# Editing a nanobody against a putative Bacillota transcriptional regulator

Target, a putative transcriptional regulator from Bacillota (possibly one domain of it): MKNKIREIRKNKSITQTELANSIGISRPYLSDIERGVANPGGDIIIKIANYLNLLVEEIFFTNHVNHDEQKENPKYKNHVI

Starting nanobody, numbered sequentially along the chain: QVQLQESGGGLVQPGGSLRLSCAASGFTFSTYVMRWYRQAPGEEREFVAFINRSGSFINYADSVKGRFTISRDNGKNTLYLQMNSLKPEDTAVYFCVADDGISRPSWGQGTQVTVSS

This is the structural model for those sequences.
């Protein structure tokens, strides 16, 4: 799963250890996610977005091509419930 | 524009407690995630605690877990850090950090915490 986690994290001076601990995963698993080798579940994706204070689509990208890029992914924001 | 002012630091004996506050102005506090970092002389800045916009998602560094409590009051535009069971290794300048996700995070000036006999 293609993403910008490493780039965003470094710009904020956030370590892999800090982010991994904050979302309840191992640092090696976060490294695999950052490299695009792992495909995290929706819960982990939302926690990352929450921690970075960004929309899911600002962090994660799908490698799909369709005839119309009008299909929008559901937006994930850290909303007060 | 973003203004952050930490307070509540001071000198305390080991085992004591302090409560830090960070007063925020010049921005919409409720749309920012907030962090505490600390820095001891000659060391890199260290993550201490994180709280999301609503306060529903919180994290601590392992070194402070169970001793420190982060909280926020969005009605008062204030971030807090309750520090209990303080140790000499907690001696540092503590920084409030505000992050809207888009801009580079904004840092306060810091407040000194000294834990010494």
């Amino acid at each position: 799963m293609k993403n910008k986690i490493r780039e965003i994290r470094k710009n904020k001076s956030i370590t892999q250890t800090e982010l991994a601990n904050s979302i309840g995963i191992s640092r090696p698993y976060l490294s695999d996610i950052e490299r695009g080798v792992a495909n995290p579940g929706g819960d982990i994706i939302i926690k990352i977005a929450n921690y970075l204070n960004l929309l899911v689509e600002e962090i994660f990208f799908t490698n799909h091509v369709n005839h119309d890029e009008q299909k929008e992914n559901p937006k994930y924001k850290n909303h007060v419930i | 524009q973003v203004q952050l002012q930490e307070s509540g630091g001071g000198l305390v004996q080991p085992g004591g407690s302090l409560r830090l506050s960070c007063a925020a102005s010049g921005f919409t506090f409720s749309t920012y995630v907030m962090r505490w970092y600390r820095q001891a002389p000659g060391e890199e800045r260290e993550f201490v605690a994180f709280i999301n916009r609503s306060g529903s998602f919180i994290n601590y560094a392992d070194s402070v877990k169970g001793r420190f409590t982060i909280s926020r009051d969005n009605g008062k535009n204030t971030l807090y850090l309750q520090m209990n069971s303080l140790k000499p290794e907690d001696t540092a300048v503590y920084f409030c950090v505000a992050d809207d996700g888009i801009s580079r995070p904004s840092w306060g000036q810091g407040t000194q915490v000294t834990v010494s006999s």

All structures and binding outcomes here were computed, and none was tested by experiment.

## Step 1: D99->E, G101->T, I102->A

In the binder's CDR3, D99 packed and formed a salt bridge with target K12, and its backbone hydrogen-bonded to target N53. G101 made a backbone hydrogen bond to K12, while I102 grazed K12 and target L54.

Predicted engagement was greatly reduced relative to the starting design. No reliable binding pose emerged. A longer acid or the loss of glycine's flexibility may have distorted the loop, but the edits could not be separated.

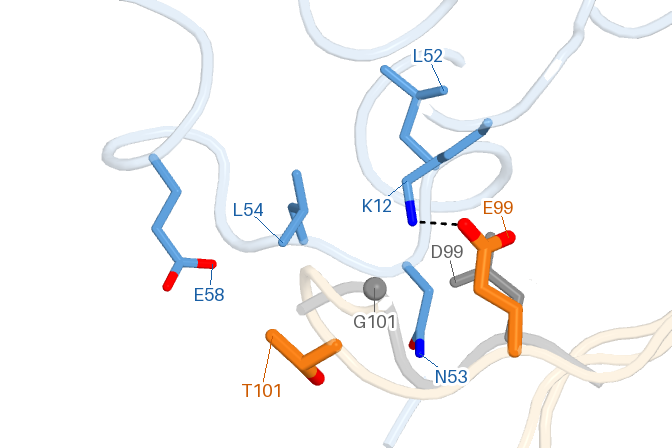
G101->T and D99->E near target K12, N53 and L54, with old side chains gray, new ones orange and target residues blue. Dashes in these pictures mark polar contacts in a single prediction; the text counts only contacts that most of the models share.

## Step 2: S103->G

S103, in CDR3, only brushed target K12. According to the model, removing its side chain likely had no effect on binding. Glycine kept the faint contact, suggesting that the hydroxyl contributed little. The starting sequence remained the working design.

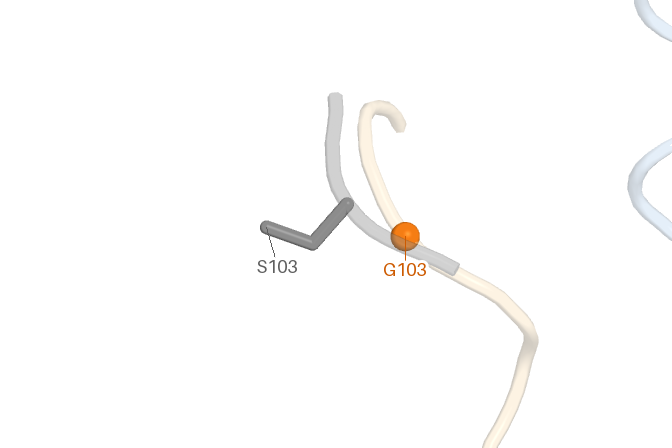
S103->G, with no target residue near enough to be drawn.

## Step 3: V33->N

V33, in CDR1, packed against target N53. Predicted binding after the edit was much weaker, and the model found no convincing placement for the binder. A polar amide may have been costly to bury where a hydrocarbon had sat.

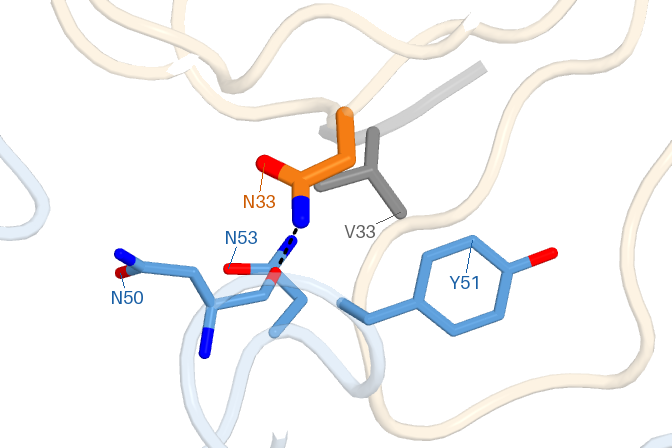
V33->N beside target N50, Y51 and N53.

## Step 4: Y32->T

Y32, in CDR1, lay at the fringe of target N53. For predicted binding, the edit was inconsequential, and it was not kept. Threonine made the same glancing contact, so the aromatic ring seemed dispensable.

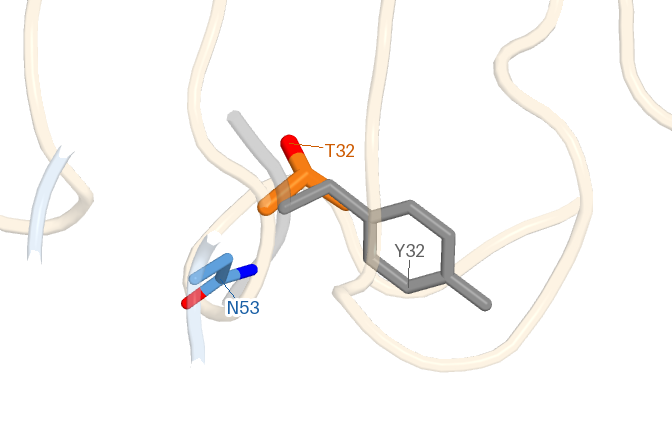
Y32->T beside target N53.

## Step 5: S54->A

Binder S54, in CDR2, had no lasting contact with the target. Modelled engagement was comparable to that of the working design, which stayed unchanged. Alanine made no stable contact either, which probably explained the indifference.

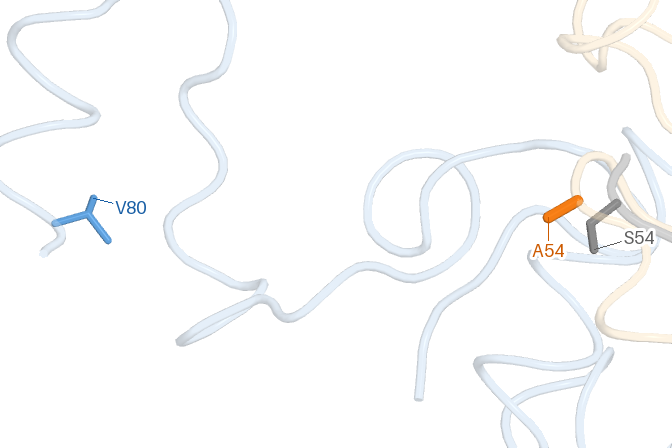
S54->A with target V80.

## Step 6: D99->G, S103->E, P105->F

All three CDR3 residues met target K12: D99 through its salt bridge and packing, S103 marginally, and P105 through packing.

The model indicated that these edits likely diminished binding severely, and it gave no dependable pose. Removing the lysine's charge partner was a plausible cause, although the other edits could also have disturbed the loop.

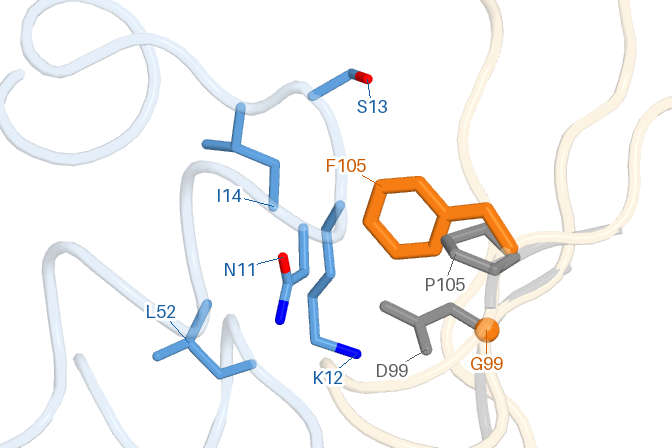
D99->G and P105->F near target N11, K12 and I14, with the variant laid onto the earlier design's pose.

## Step 7: V33->A

Binder V33 rested against target N53. Binding after this edit was predicted to be stronger, and the variant became the working design.

Alanine still packed on N53, so the contacts alone did not explain the gain. Taken with step 3, the result suggested a tight site better suited to a methyl group than to valine or asparagine.

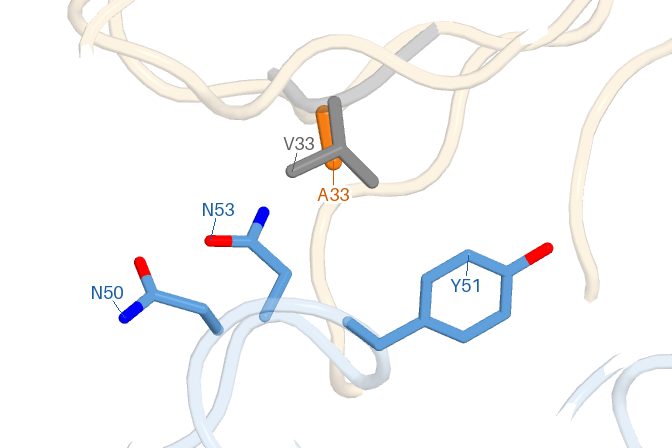
V33->A beside target N50, Y51 and N53.

## Step 8: A33->T, D100->S, I102->F

Binder A33 packed on target N53. In CDR3, D100 grazed N53, and I102 grazed target K12 and L54.

For predicted binding, the combination was very harmful. Yet T33 still packed on N53, S100 gained a backbone hydrogen bond to it, and F102 packed on L54. These contacts did not account for the loss, though renewed crowding at position 33 was one possibility.

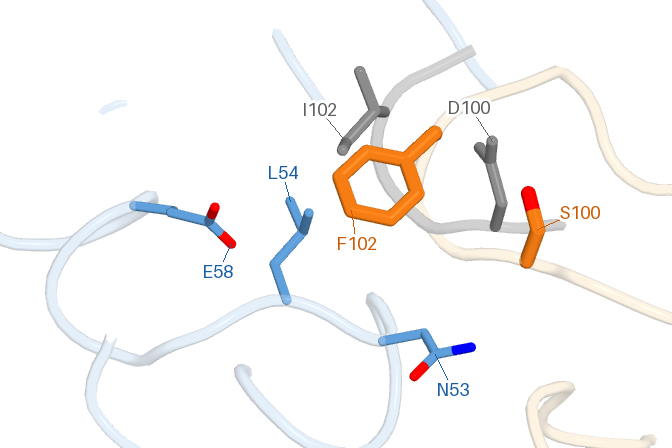
I102->F and D100->S near target N53, L54 and E58.

## Step 9: D100->Y

Binder D100 made only slight contact with target N53. Predicted engagement with tyrosine was comparable to the working design's, and the edit was dropped.

Y100 skimmed target K12 and N53. Elsewhere, binder R35 gained a salt bridge to target E18, while I102 gained a backbone hydrogen bond to target N11 and packing on L54. These additions brought no evident benefit.

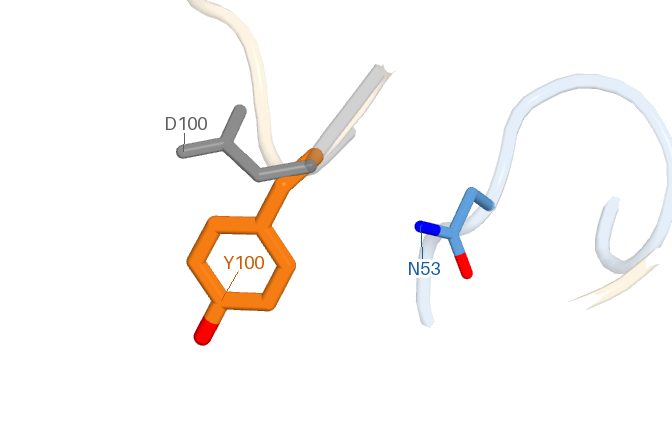
D100->Y beside target N53.

## Step 10: F57->L

F57, in CDR2, packed against the helical target residues K47 and N50. In the model, the edit likely diminished binding sharply.

Leucine retained N50 but lost K47. A broad, flat ring could probably span both residues where a shorter, branched side chain could not.

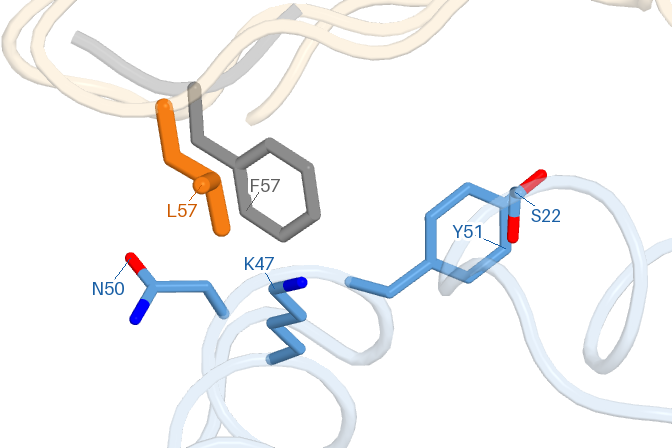
F57->L among target S22, K47, N50 and Y51.

## Step 11: D100->S

Binder D100 sat at the edge of target N53. Predicted binding after the edit was stronger, and S100 joined A33 in the working design.

Serine formed a backbone hydrogen bond to N53 that neither aspartate nor tyrosine had made. Its small side chain may have let the main chain settle closer. The loss in step 8 therefore pointed to A33->T, I102->F or their combination with serine.

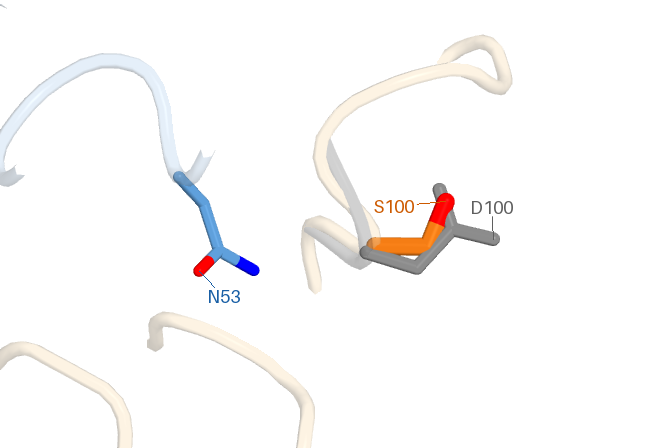
D100->S beside target N53.

## Step 12: R35->S, R53->S, P105->D

R35, in CDR1, packed on target Y51 and hydrogen-bonded to its backbone. Binder R53, in CDR2, hydrogen-bonded to target N53, and P105 packed on target K12.

These edits were very harmful to modelled binding, leaving no credible pose. Serines were probably too short to replace the arginines, but no single edit could be blamed.

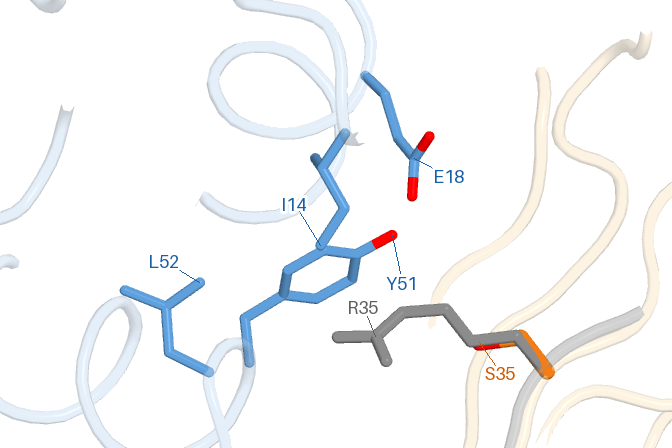
R35->S near target E18, Y51 and L52, with the variant laid onto the earlier design's pose.

## Step 13: P105->Q

Binder P105 packed against target K12. Predicted engagement was greatly reduced relative to the working design.

Glutamine still packed on K12, but the backbone hydrogen bond from binder S100 to target N53 disappeared. In this sequence, proline's rigid ring may have helped hold CDR3 in shape.

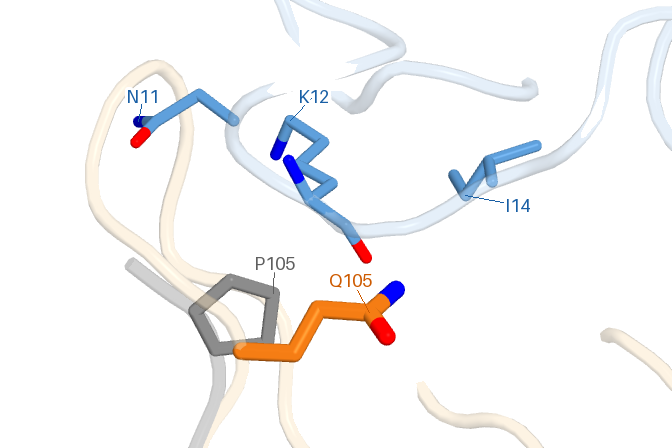
P105->Q near target N11, K12 and I14.

## Step 14: S103->G

Binder S103 still only brushed target K12, now in a design carrying A33 and S100. The model again suggested no real effect on binding. Glycine made a backbone hydrogen bond to target N11, apparently of little net value, and the edit was set aside.

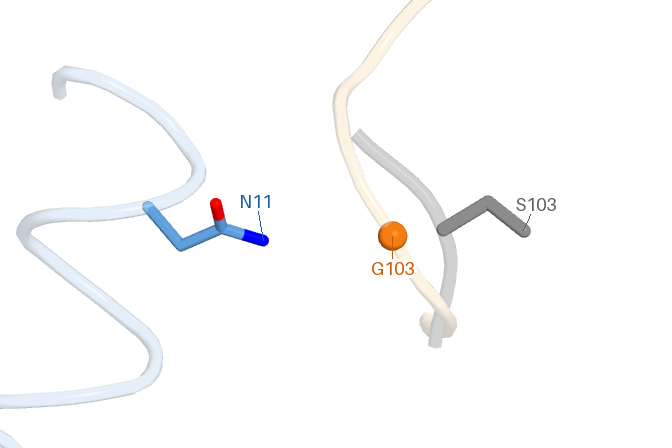
S103->G beside target N11.

## Step 15: A33->G, R35->K, N59->G

Binder A33 packed on target N53, R35 packed and hydrogen-bonded at target Y51, and N59, in CDR2, packed on target S22. Binding after these edits was predicted to be much weaker.

Both glycines kept only faint contact. K35 formed a salt bridge with target E18 and packed on Y51, but lacked the hydrogen bond to its backbone. Binder D99 also lost its packing on target K12. New packing by binder F47, N52 and F57 apparently could not offset these combined losses.

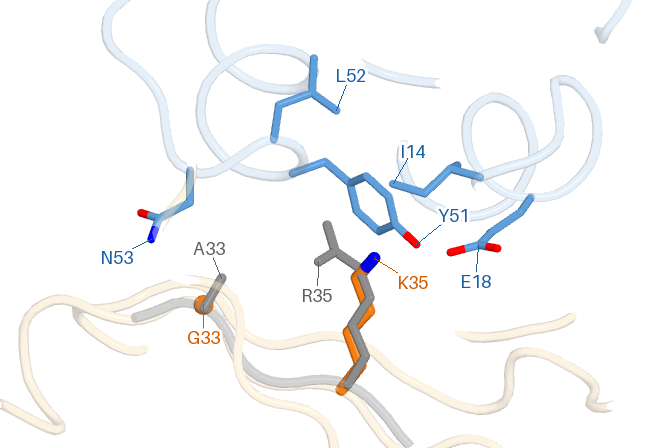
R35->K and A33->G near target E18, Y51 and N53.

## Step 16: I102->L, S103->G, P105->Q

In CDR3, I102 lightly touched target N11, K12, L54 and E58, S103 brushed K12, and P105 packed on K12. For predicted binding, the combination was beneficial, and all three edits entered the working design.

L102 and G103 made only marginal contacts, while Q105 packed on K12 and hydrogen-bonded to its backbone. That bond had been absent in step 13, so the neighboring edits may have let the loop accommodate glutamine. The gain belonged to the set, since P105->Q alone had hurt and S103->G alone had been neutral.

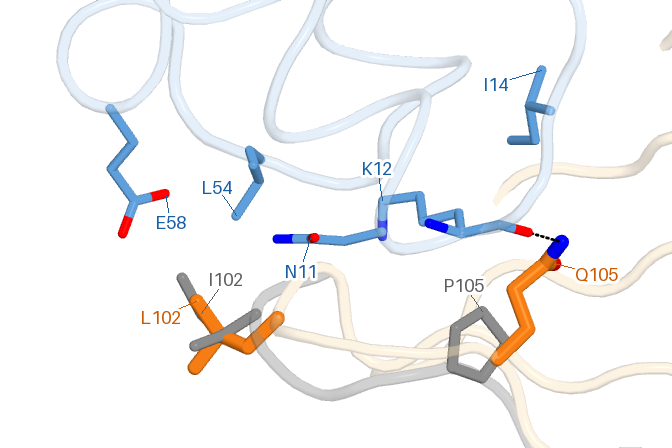
I102->L and P105->Q near target N11, K12, L54 and E58.

## Step 17: R53->Y

Binder R53 hydrogen-bonded to target N53. With tyrosine, modelled engagement fell far below that of the working design.

Y53 packed on target N73 and P74 instead. Binder T31 lost its backbone hydrogen bond to N53, and R35 lost its salt bridge to target E18 and a hydrogen bond to Y51. New contacts from binder T31 to P74 and from R45 to target S13 suggested that the whole nanobody had shifted.

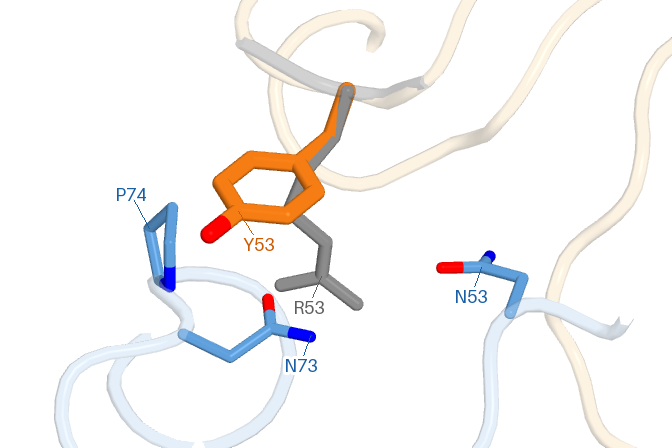
R53->Y with target N53, N73 and P74, the old binder laid onto the new pose.

## Step 18: R53->K

This edit kept the positive charge of binder R53, the hydrogen-bond partner of target N53. The model indicated that it likely diminished binding greatly.

Lysine merely grazed N53. Binder R35 lost the same two interactions as in step 17, and F57 lost its packing on target Y51. Arginine's reach and guanidinium group thus seemed to matter more than charge alone.

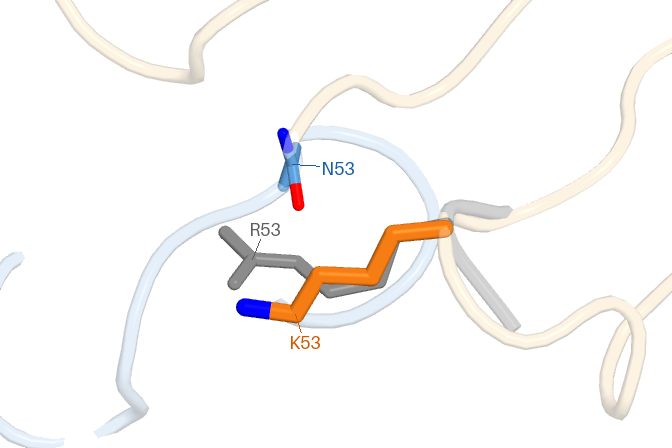
R53->K beside target N53.

## The final design and the target's preferences

The best design came from step 16 and carried V33->A, D100->S, I102->L, S103->G and P105->Q. Its interface was modelled with confidence, and its predicted binding was far better than that of the start.

Final sequence: QVQLQESGGGLVQPGGSLRLSCAASGFTFSTYAMRWYRQAPGEEREFVAFINRSGSFINYADSVKGRFTISRDNGKNTLYLQMNSLKPEDTAVYFCVADSGLGRQSWGQGTQVTVSS

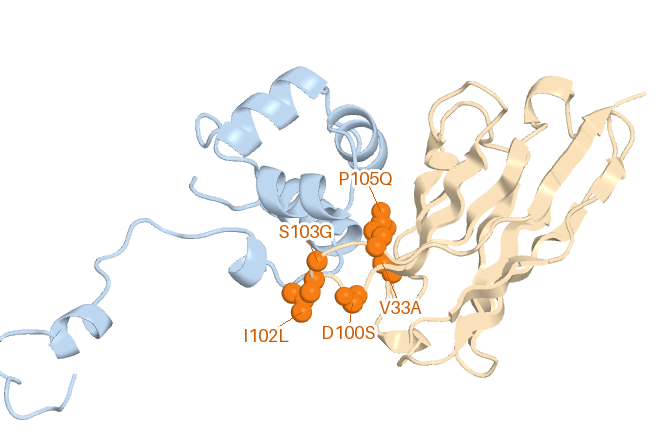
The final complex, with the target pale blue, the binder pale orange and side chains that differ from the start as orange spheres.

The predictions favored a binder that surrounded target N53 with arginine at 53, alanine at 33, and backbone hydrogen bonds from T31, D99 and a small serine at 100. Target K12 was held by the acid of D99, the backbone of G101 and the amide of Q105, the last favored only alongside L102 and G103.

On the target's helices, the predictions favored an aromatic ring at binder 57 across K47, N50 and Y51. Binder R35 linked Y51 to E18, although it, like D99 and G101, was only ever edited in combination. Binder Y37 and F47 also met E18, F50 and N52 met N50, and N59 met S22.

Binder positions 32, 54 and 103 tolerated the edits tried. The predictions disfavored asparagine or valine at 33, leucine at 57, lysine or tyrosine at 53, glutamine at 105 on its own, and combinations that replaced R35 or D99.